Side-chain swaps in a nanobody against a gammaproteobacterial antibiotic biosynthesis monooxygenase

The nanobody covers a surface of the antibiotic biosynthesis monooxygenase from Gammaproteobacteria where hydrophobic strand residues, a proline-containing loop and helices bearing phenylalanine, glutamine and lysine come together. All structures and binding outcomes described here are computed, not measured.

Target sequence: MIVIIATMKVKEGSGPEFESVMSELADAVRKDEPGNIQYTINLTSDGDYVILEKYKDQAAVQAHQKATHFKTSFPKLSQHLDGPPKIQFLKEVY

Starting nanobody: QVQLVESGGGLVQPGGSLRLSCAASGFVSNIYLSSWVRQAPGEGFEWVSSIMFGGNTLDGDSAKGRFTTSRDDAKNTLYLQMSNLQPEDTGVYYCATLTQISPGSGEESWGQGTQVTVSS

Backbone model:
Amino acid sequence: MIVIIATMKVKEGSGPEFESVMSELADAVRKDEPGNIQYTINLTSDGDYVILEKYKDQAAVQAHQKATHFKTSFPKLSQHLDGPPKIQFLKEVY
Amino acid sequence: QVQLVESGGGLVQPGGSLRLSCAASGFVSNIYLSSWVRQAPGEGFEWVSSIMFGGNTLDGDSAKGRFTTSRDDAKNTLYLQMSNLQPEDTGVYYCATLTQISPGSGEESWGQGTQVTVSS
């Protein structure tokens, strides 16, 4: 299984709007991407958002990358970001 | 390894335009995220824009309405089209990439930068 950690800095005051857009995206991922195992939105004590993503295989990751719901939601997210997403790729070992 | 070379910088007058290029070579098949960042003398890095898989773009505040980020996948080249340049846009412009080198591994690469100077 493949794990992706996406860390996003959000502009001061944009948290509720970011969470609203991300929640809609997460719902669509869970509904329409059968290879997605997890797509959760998490908040650190420093105020950063961390998206924890888990996929069955690389084909499921590619399906997420091509998904229409991602393309629809992404422009709505970008106005709230205070920098590029930081991405980590992990292989699940247990 | 991805190697990145920026070009297209130069001296322009306020209100002018430039097109920056970032040519990628080496292991380029799985570029996940590409970004433009800039640095004025004596300052930290400022995020300009990013382009993710599928052509999805993110613009920083400095880029909105004036700069367009694009990618030519056939040439493995990232572009920054800049218009209505102002003295505040002066700095060294870097491109950076995150490449997925395997399902569980990513690598960040940076270019050497290209100078943009906006001055009368």

At the start, binder Y32 in CDR1 and L98 in CDR3 rest on target strand residues I87 and F89, while CDR2 gathers around F74 of a target helix. In the binder framework, W47 covers target G83 and P84, and D61 forms a salt bridge with target K11. Each variant is made from and compared with the working design, the best so far.

1. L58I alters a CDR2 leucine that lies against target F74, S78, L81 and P85. The substitution is predicted to be neutral for affinity and is not kept. Isoleucine reaches the same residues, suggesting that this hydrophobic patch accepts either branching pattern.

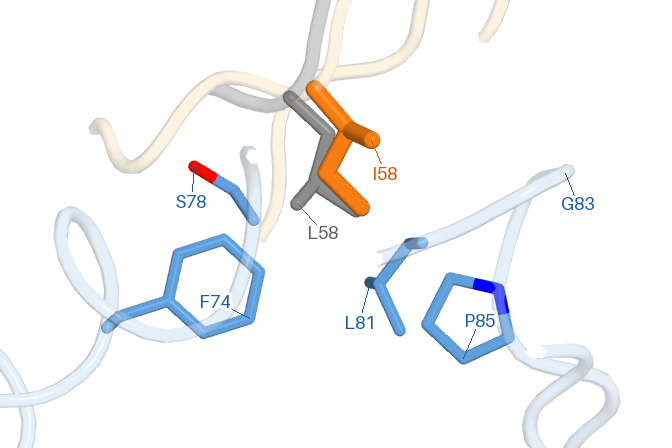
L58I beside target F74, S78, L81 and P85, with the old side chain in gray, the new one in orange and target residues in blue. Dashes in these pictures mark polar contacts in a single prediction; the discussion ignores those that don't recur across predictions.

2. T57N replaces a CDR2 threonine that only grazes target F74 and S78. Predicted binding strength persists, and the working design stands. Asparagine remains peripheral. Elsewhere, binder Y32 gains contacts while binder F53, L58 and P103 lose some, changes that may offset one another.

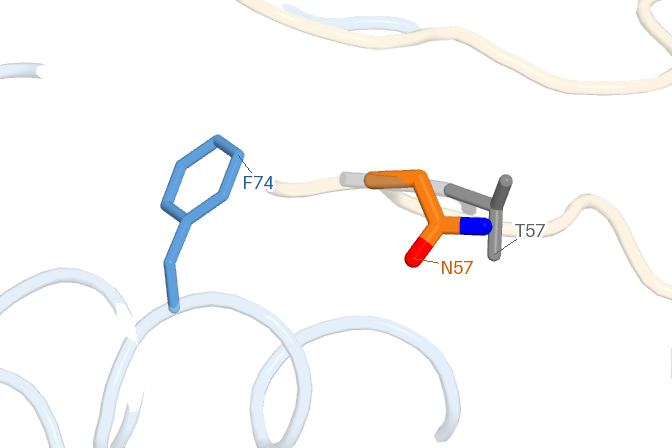
T57N near target F74.

3. S105A removes a CDR3 hydroxyl at the fringe of target F89. Introduced into this binder, it is a neutral change for computed binding and is set aside. Alanine makes equally little contact, so the hydroxyl probably contributes little.

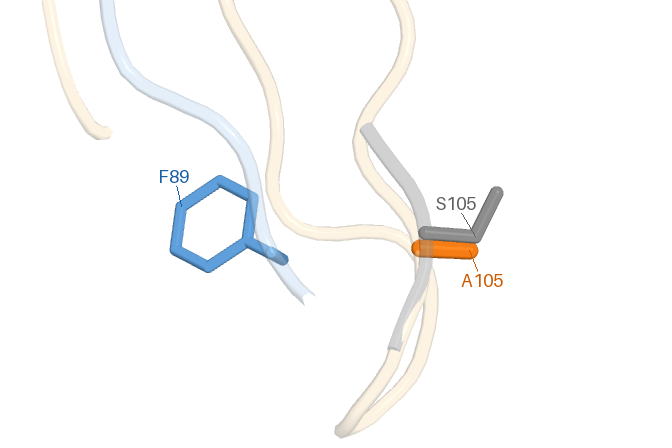
S105A near target F89.

4. T57H puts an imidazole ring on the CDR2 position that skirts target F74 and S78. Following this swap, the target is expected to be bound about as well as by the working design, which stays. Histidine merely brushes target F74, P75 and S78, consistent with a tolerant edge position.

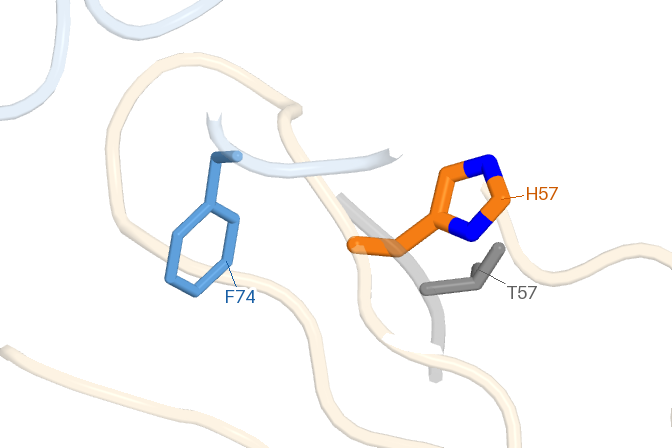
T57H alongside target F74.

5. G54L/N56D/T57Y alters CDR2, where N56 rests on target F70 and F74, G54 grazes target K71, and T57 is peripheral. In a word, the prediction is worse, and the swaps are dropped. L54 reaches target K66, D56 adds a salt bridge to target K71, and Y57 stays marginal. These gains do not explain the result. Possible costs are lost glycine flexibility and a partly buried charge beside aromatic rings.

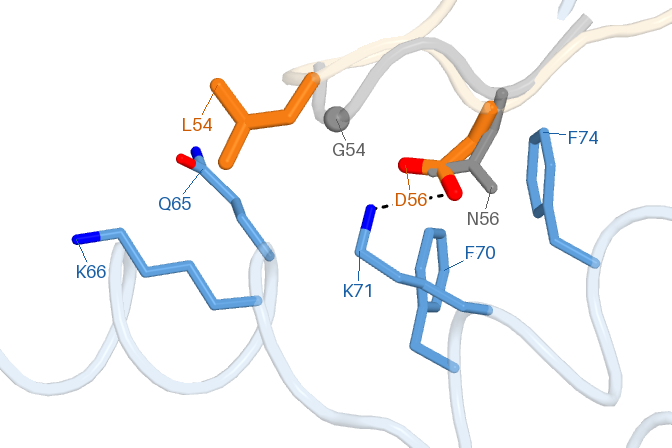
N56D and G54L with target K66, F70, K71 and F74.

6. L58T/L98W/Q100H changes the CDR2 leucine on target F74, S78, L81 and P85, the CDR3 leucine on target I87 and F89, and a CDR3 glutamine that touches target F89 and hydrogen-bonds to target Q58. Modelled engagement fades sharply, and the variant is discarded. T58 loses target L81 and P85, W98 loses target F89, and H100 gains target I2 but lacks the hydrogen bond. Poorer hydrophobic coverage is a plausible cause, though no swap is isolated.

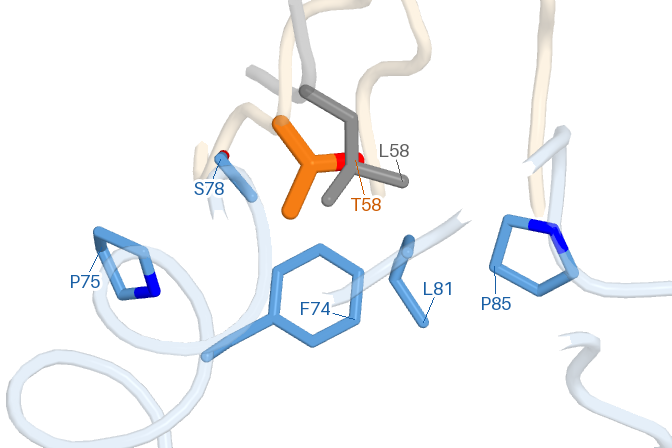
L58T with target F74, S78, L81 and P85.

7. Y32N/G104I/G106R replaces the CDR1 tyrosine on target I87 and F89, along with two CDR3 glycines at the margin of that strand. The substitutions greatly reduce predicted affinity and are rejected. The binder shifts, N32 retains only target F89, and binder L98 leaves both strand residues. Either the missing ring or a bulkier, less flexible CDR3 could be responsible.

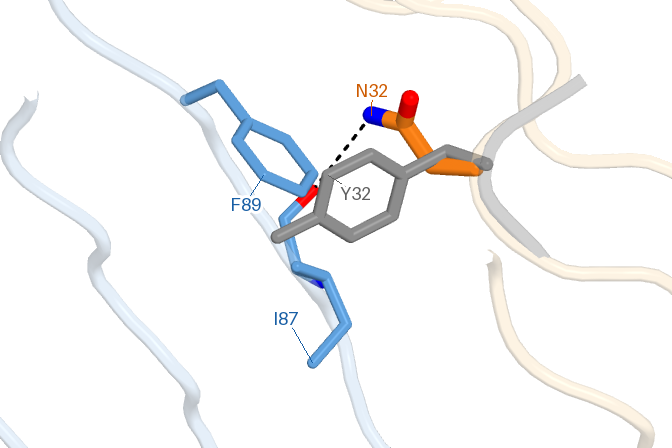
Y32N with target I87 and F89, the old binder superimposed on the new pose.

8. L33P changes a CDR1 leucine in faint contact with target P85. Computed binding strength shrinks markedly, so leucine stays. Proline meets target I87, but the binder moves: its Y32 loses target I87, its F53 loses target F70, and its Q100 no longer bonds to target Q58. Proline restricts the backbone and lacks an amide hydrogen, which may misplace the neighbouring tyrosine.

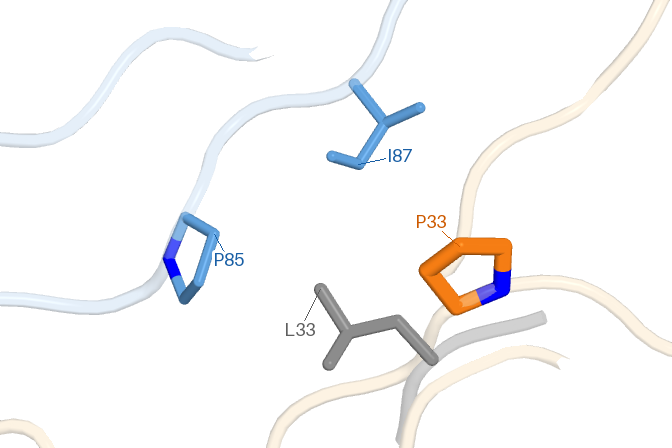
L33P beside target P85 and I87.

9. M52I puts a branched side chain in place of the CDR2 methionine on target F74. The swap is neutral for predicted binding and is not adopted. Isoleucine holds target F74 and adds target P85, apparently an even exchange of one aliphatic surface for another.

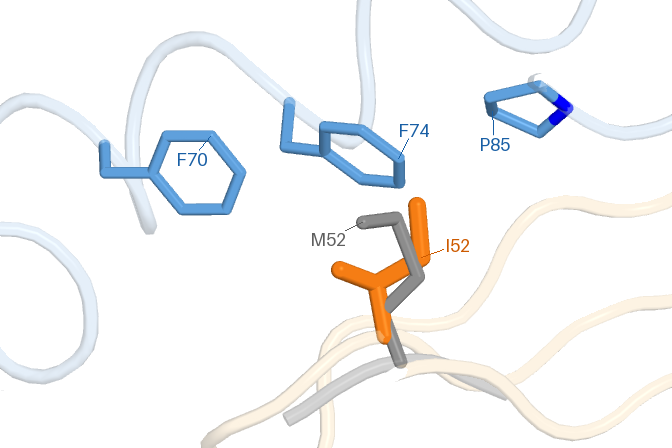
M52I among target F70, F74 and P85.

10. S50A trims a CDR2 serine that scarcely reaches target P84. The target is predicted to be bound about as well as before, and the working design is unchanged. Alanine is similarly remote, while binder L58 trades target P85 for P84. The hydroxyl seems dispensable.

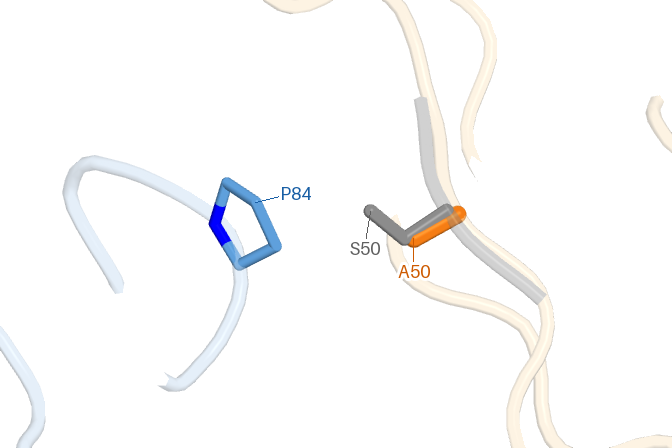
S50A near target P84.

11. Y32W/S35L/F53L changes CDR1 Y32 on target I87 and F89, CDR1 S35 at the edge of target P84, and CDR2 F53 on target Q65 and F70. The computed verdict is worse, and none is retained. W32 extends to target I4, V61 and Q65, L35 remains marginal, L53 loses target F70, and binder P103 loses target I2. The larger ring's contacts apparently fail to offset costs that cannot be assigned to any one swap.

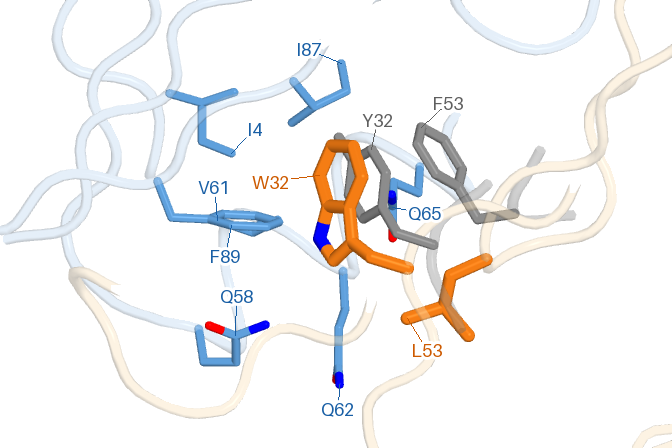
Y32W and F53L with target I4, V61, Q65, I87 and F89.

12. M52Y makes the CDR2 methionine on target F74 aromatic. Predicted engagement intensifies, and this variant becomes the working design. Y52 still lies on target F74, while binder Y32 gains target I4 and Q65, including a backbone hydrogen bond with the latter. Binder F53 loses target Q65 and F70, and binder L58 loses target S78. Since isoleucine was neutral, the benefit may come from ring-to-ring packing or from the resettling of CDR1.

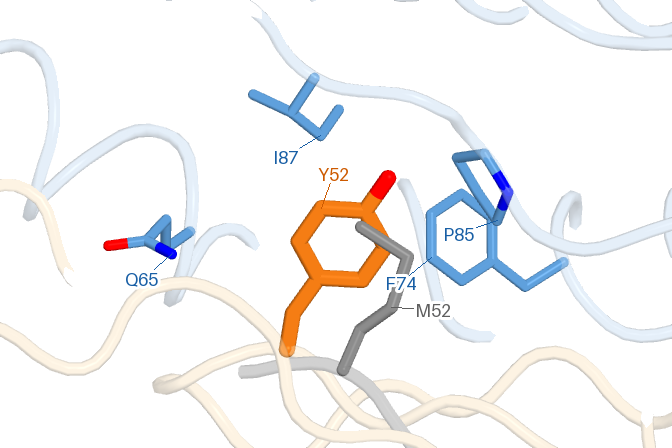
M52Y with target Q65, F74, P85 and I87.

13. L33R introduces a charge at the CDR1 leucine that now skims target P85 and I87. The substitution leaves predicted affinity about level and is not carried forward. Arginine hydrogen-bonds to the backbone of target P85, binder F53 and K64 gain contacts, and binder Y32 loses target I4. The cost of stripping water from arginine may cancel the gains.

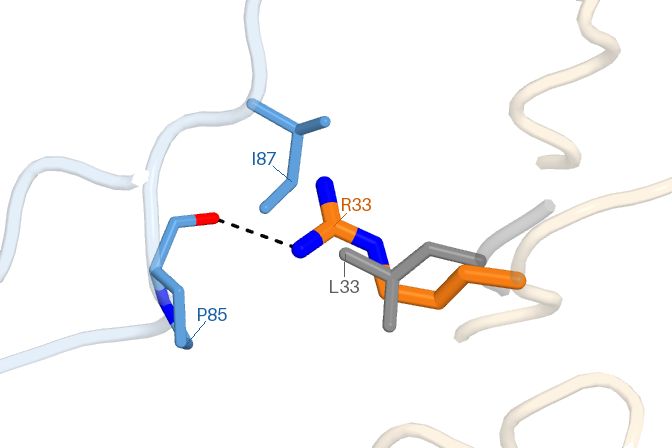
L33R beside target P85 and I87.

14. N56A shortens a CDR2 asparagine that lies on target F70 and F74 and now hydrogen-bonds to the backbone of target Q65. Modelled binding strength grows, and N56A joins M52Y in the working design. Alanine sits against target F70 and K71. Binder Y52 gains target Q65 and F70, and binder N30 meets target Q58, although binder Q100 loses its bond there. A small nonpolar group may suit this aromatic surface better than an amide and leave room for the tyrosine.

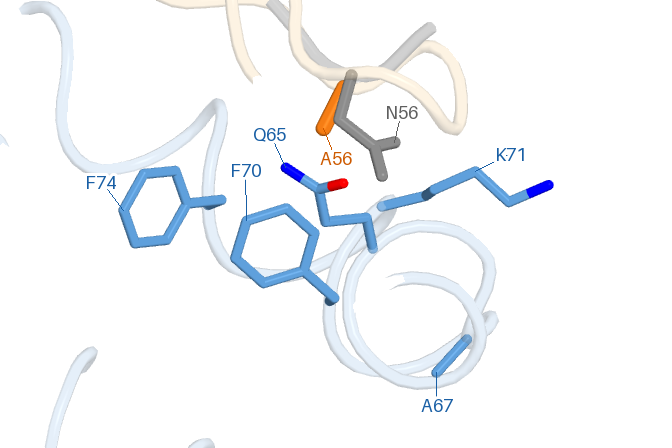
N56A with target Q65, F70, K71 and F74.

15. Y32F/L58D/P103I alters all three loops: Y32 contacts target I4, V61, Q65, I87 and F89, L58 covers target F74, L81 and P85, and P103 touches target K91. Together the swaps are a severe setback for predicted binding and are dropped. The binder cannot be placed reliably, so its new contacts are unknown. A carboxylate on a hydrophobic patch is a reasonable suspect, but the other swaps may contribute.

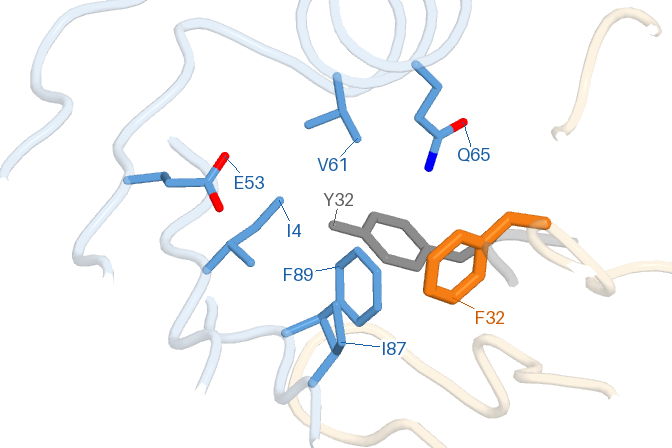
Y32F with target I4, E53, V61, Q65, I87 and F89.

16. D59N removes the charge from a CDR2 aspartate that has a backbone hydrogen bond with target S78. The target is expected to be held about as well as by the working design, so aspartate remains. The bond survives, presumably because a main-chain interaction depends little on the side chain.

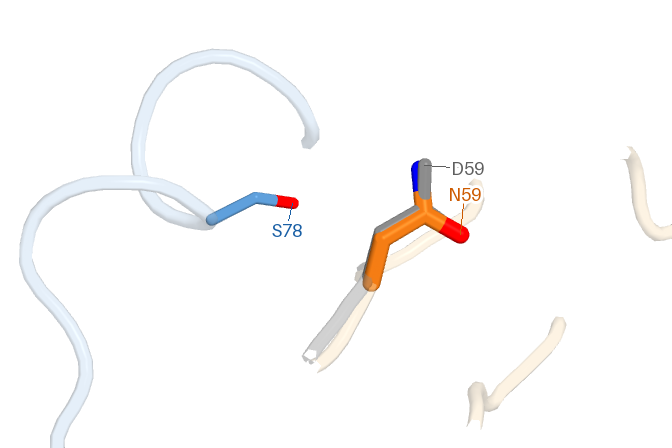
D59N next to target S78.

17. Y32L/G54H/Q100Y replaces the CDR1 tyrosine spanning target I4, V61, Q65, I87 and F89, the CDR2 glycine bordering target Q65, K66 and K71, and the CDR3 glutamine now on target I2 and F89. In short, the prediction is far worse, and the variant is rejected. L32 keeps only target F89, while H54 meets target K71 and F74, and Y100 meets target Q58 and F89. Losing the tyrosine's reach between strand and helix may outweigh the additions, although its effect is not separated.

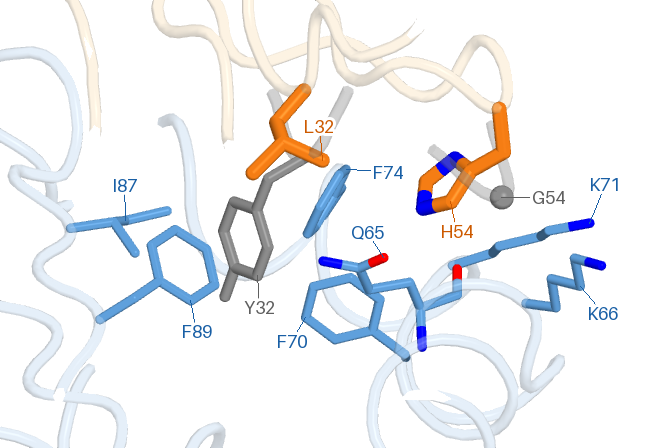
Y32L and G54H with target Q65, K71, F74, I87 and F89.

18. L33R/T57I/Q100L changes CDR1 L33, lightly touching target I87, CDR2 T57, lightly touching target P75 and S78, and CDR3 Q100, resting on target I2 and F89. Engagement is predicted to strengthen, and all three swaps enter the working design. R33 bonds to the backbone of target P85, and I57 stays peripheral. L100 keeps target I2 and F89 and adds packing and a backbone hydrogen bond with target Q58. Leucine plausibly suits these nonpolar strand residues, and L33R alone was neutral in an earlier background, but the gain can be credited only to the combination.

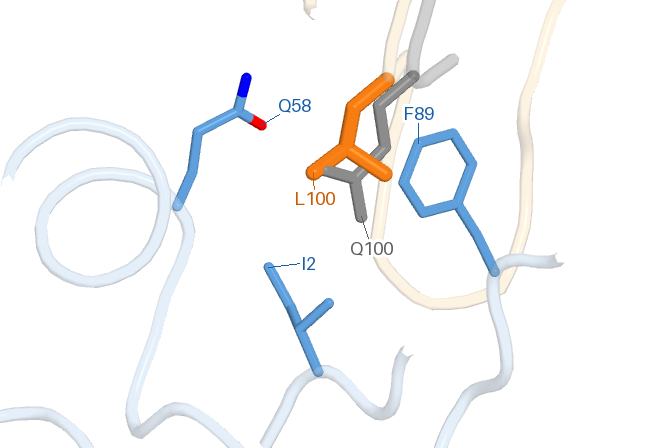
Q100L with target I2, Q58 and F89.

The best design overall carries L33R/M52Y/N56A/T57I/Q100L. It is predicted to bind far better than the starting nanobody, with a confidently modelled interface.

Final nanobody: QVQLVESGGGLVQPGGSLRLSCAASGFVSNIYRSSWVRQAPGEGFEWVSSIYFGGAILDGDSAKGRFTTSRDDAKNTLYLQMSNLQPEDTGVYYCATLTLISPGSGEESWGQGTQVTVSS

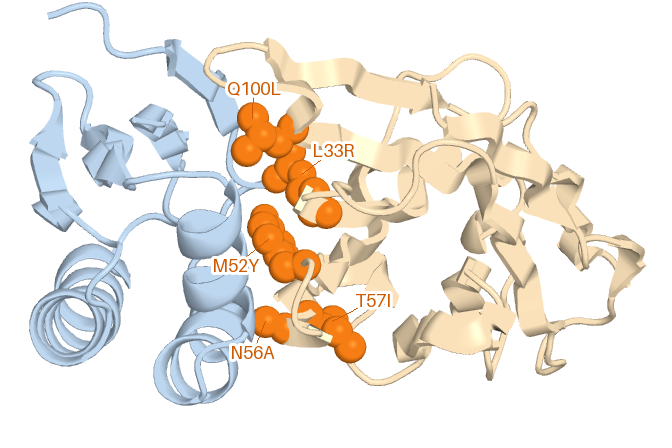
The final complex, with the target in pale blue, the binder in pale orange and side chains that differ from the start as orange spheres.

Against this target, the predictions favor a binder that covers two hydrophobic patches. On the strands, they favor binder Y32 and L98 over target I87 and F89, with the tyrosine also reaching target V61 and Q65, and they accommodate binder L100 beside target I2. Around target F70 and F74, they favor tyrosine at binder position 52 and a small alanine at 56, the two gains traceable to single swaps. Leucine or isoleucine at binder position 58 links this patch to target L81 and P85.

Binder W47 on the target loop, D61 paired with target K11, and R33 bonded to the target backbone complete the modelled interface. Binder positions 50, 57, 59 and 105 tolerate the single swaps tried. The predictions disfavor proline at binder position 33 and, on the weaker evidence of combined swaps, a nonaromatic residue at 32, a polar or charged one at 58, and added bulk at 54, 98, 104 or 106. An extra salt bridge, hydrogen bond or larger ring does not by itself ensure better predicted binding.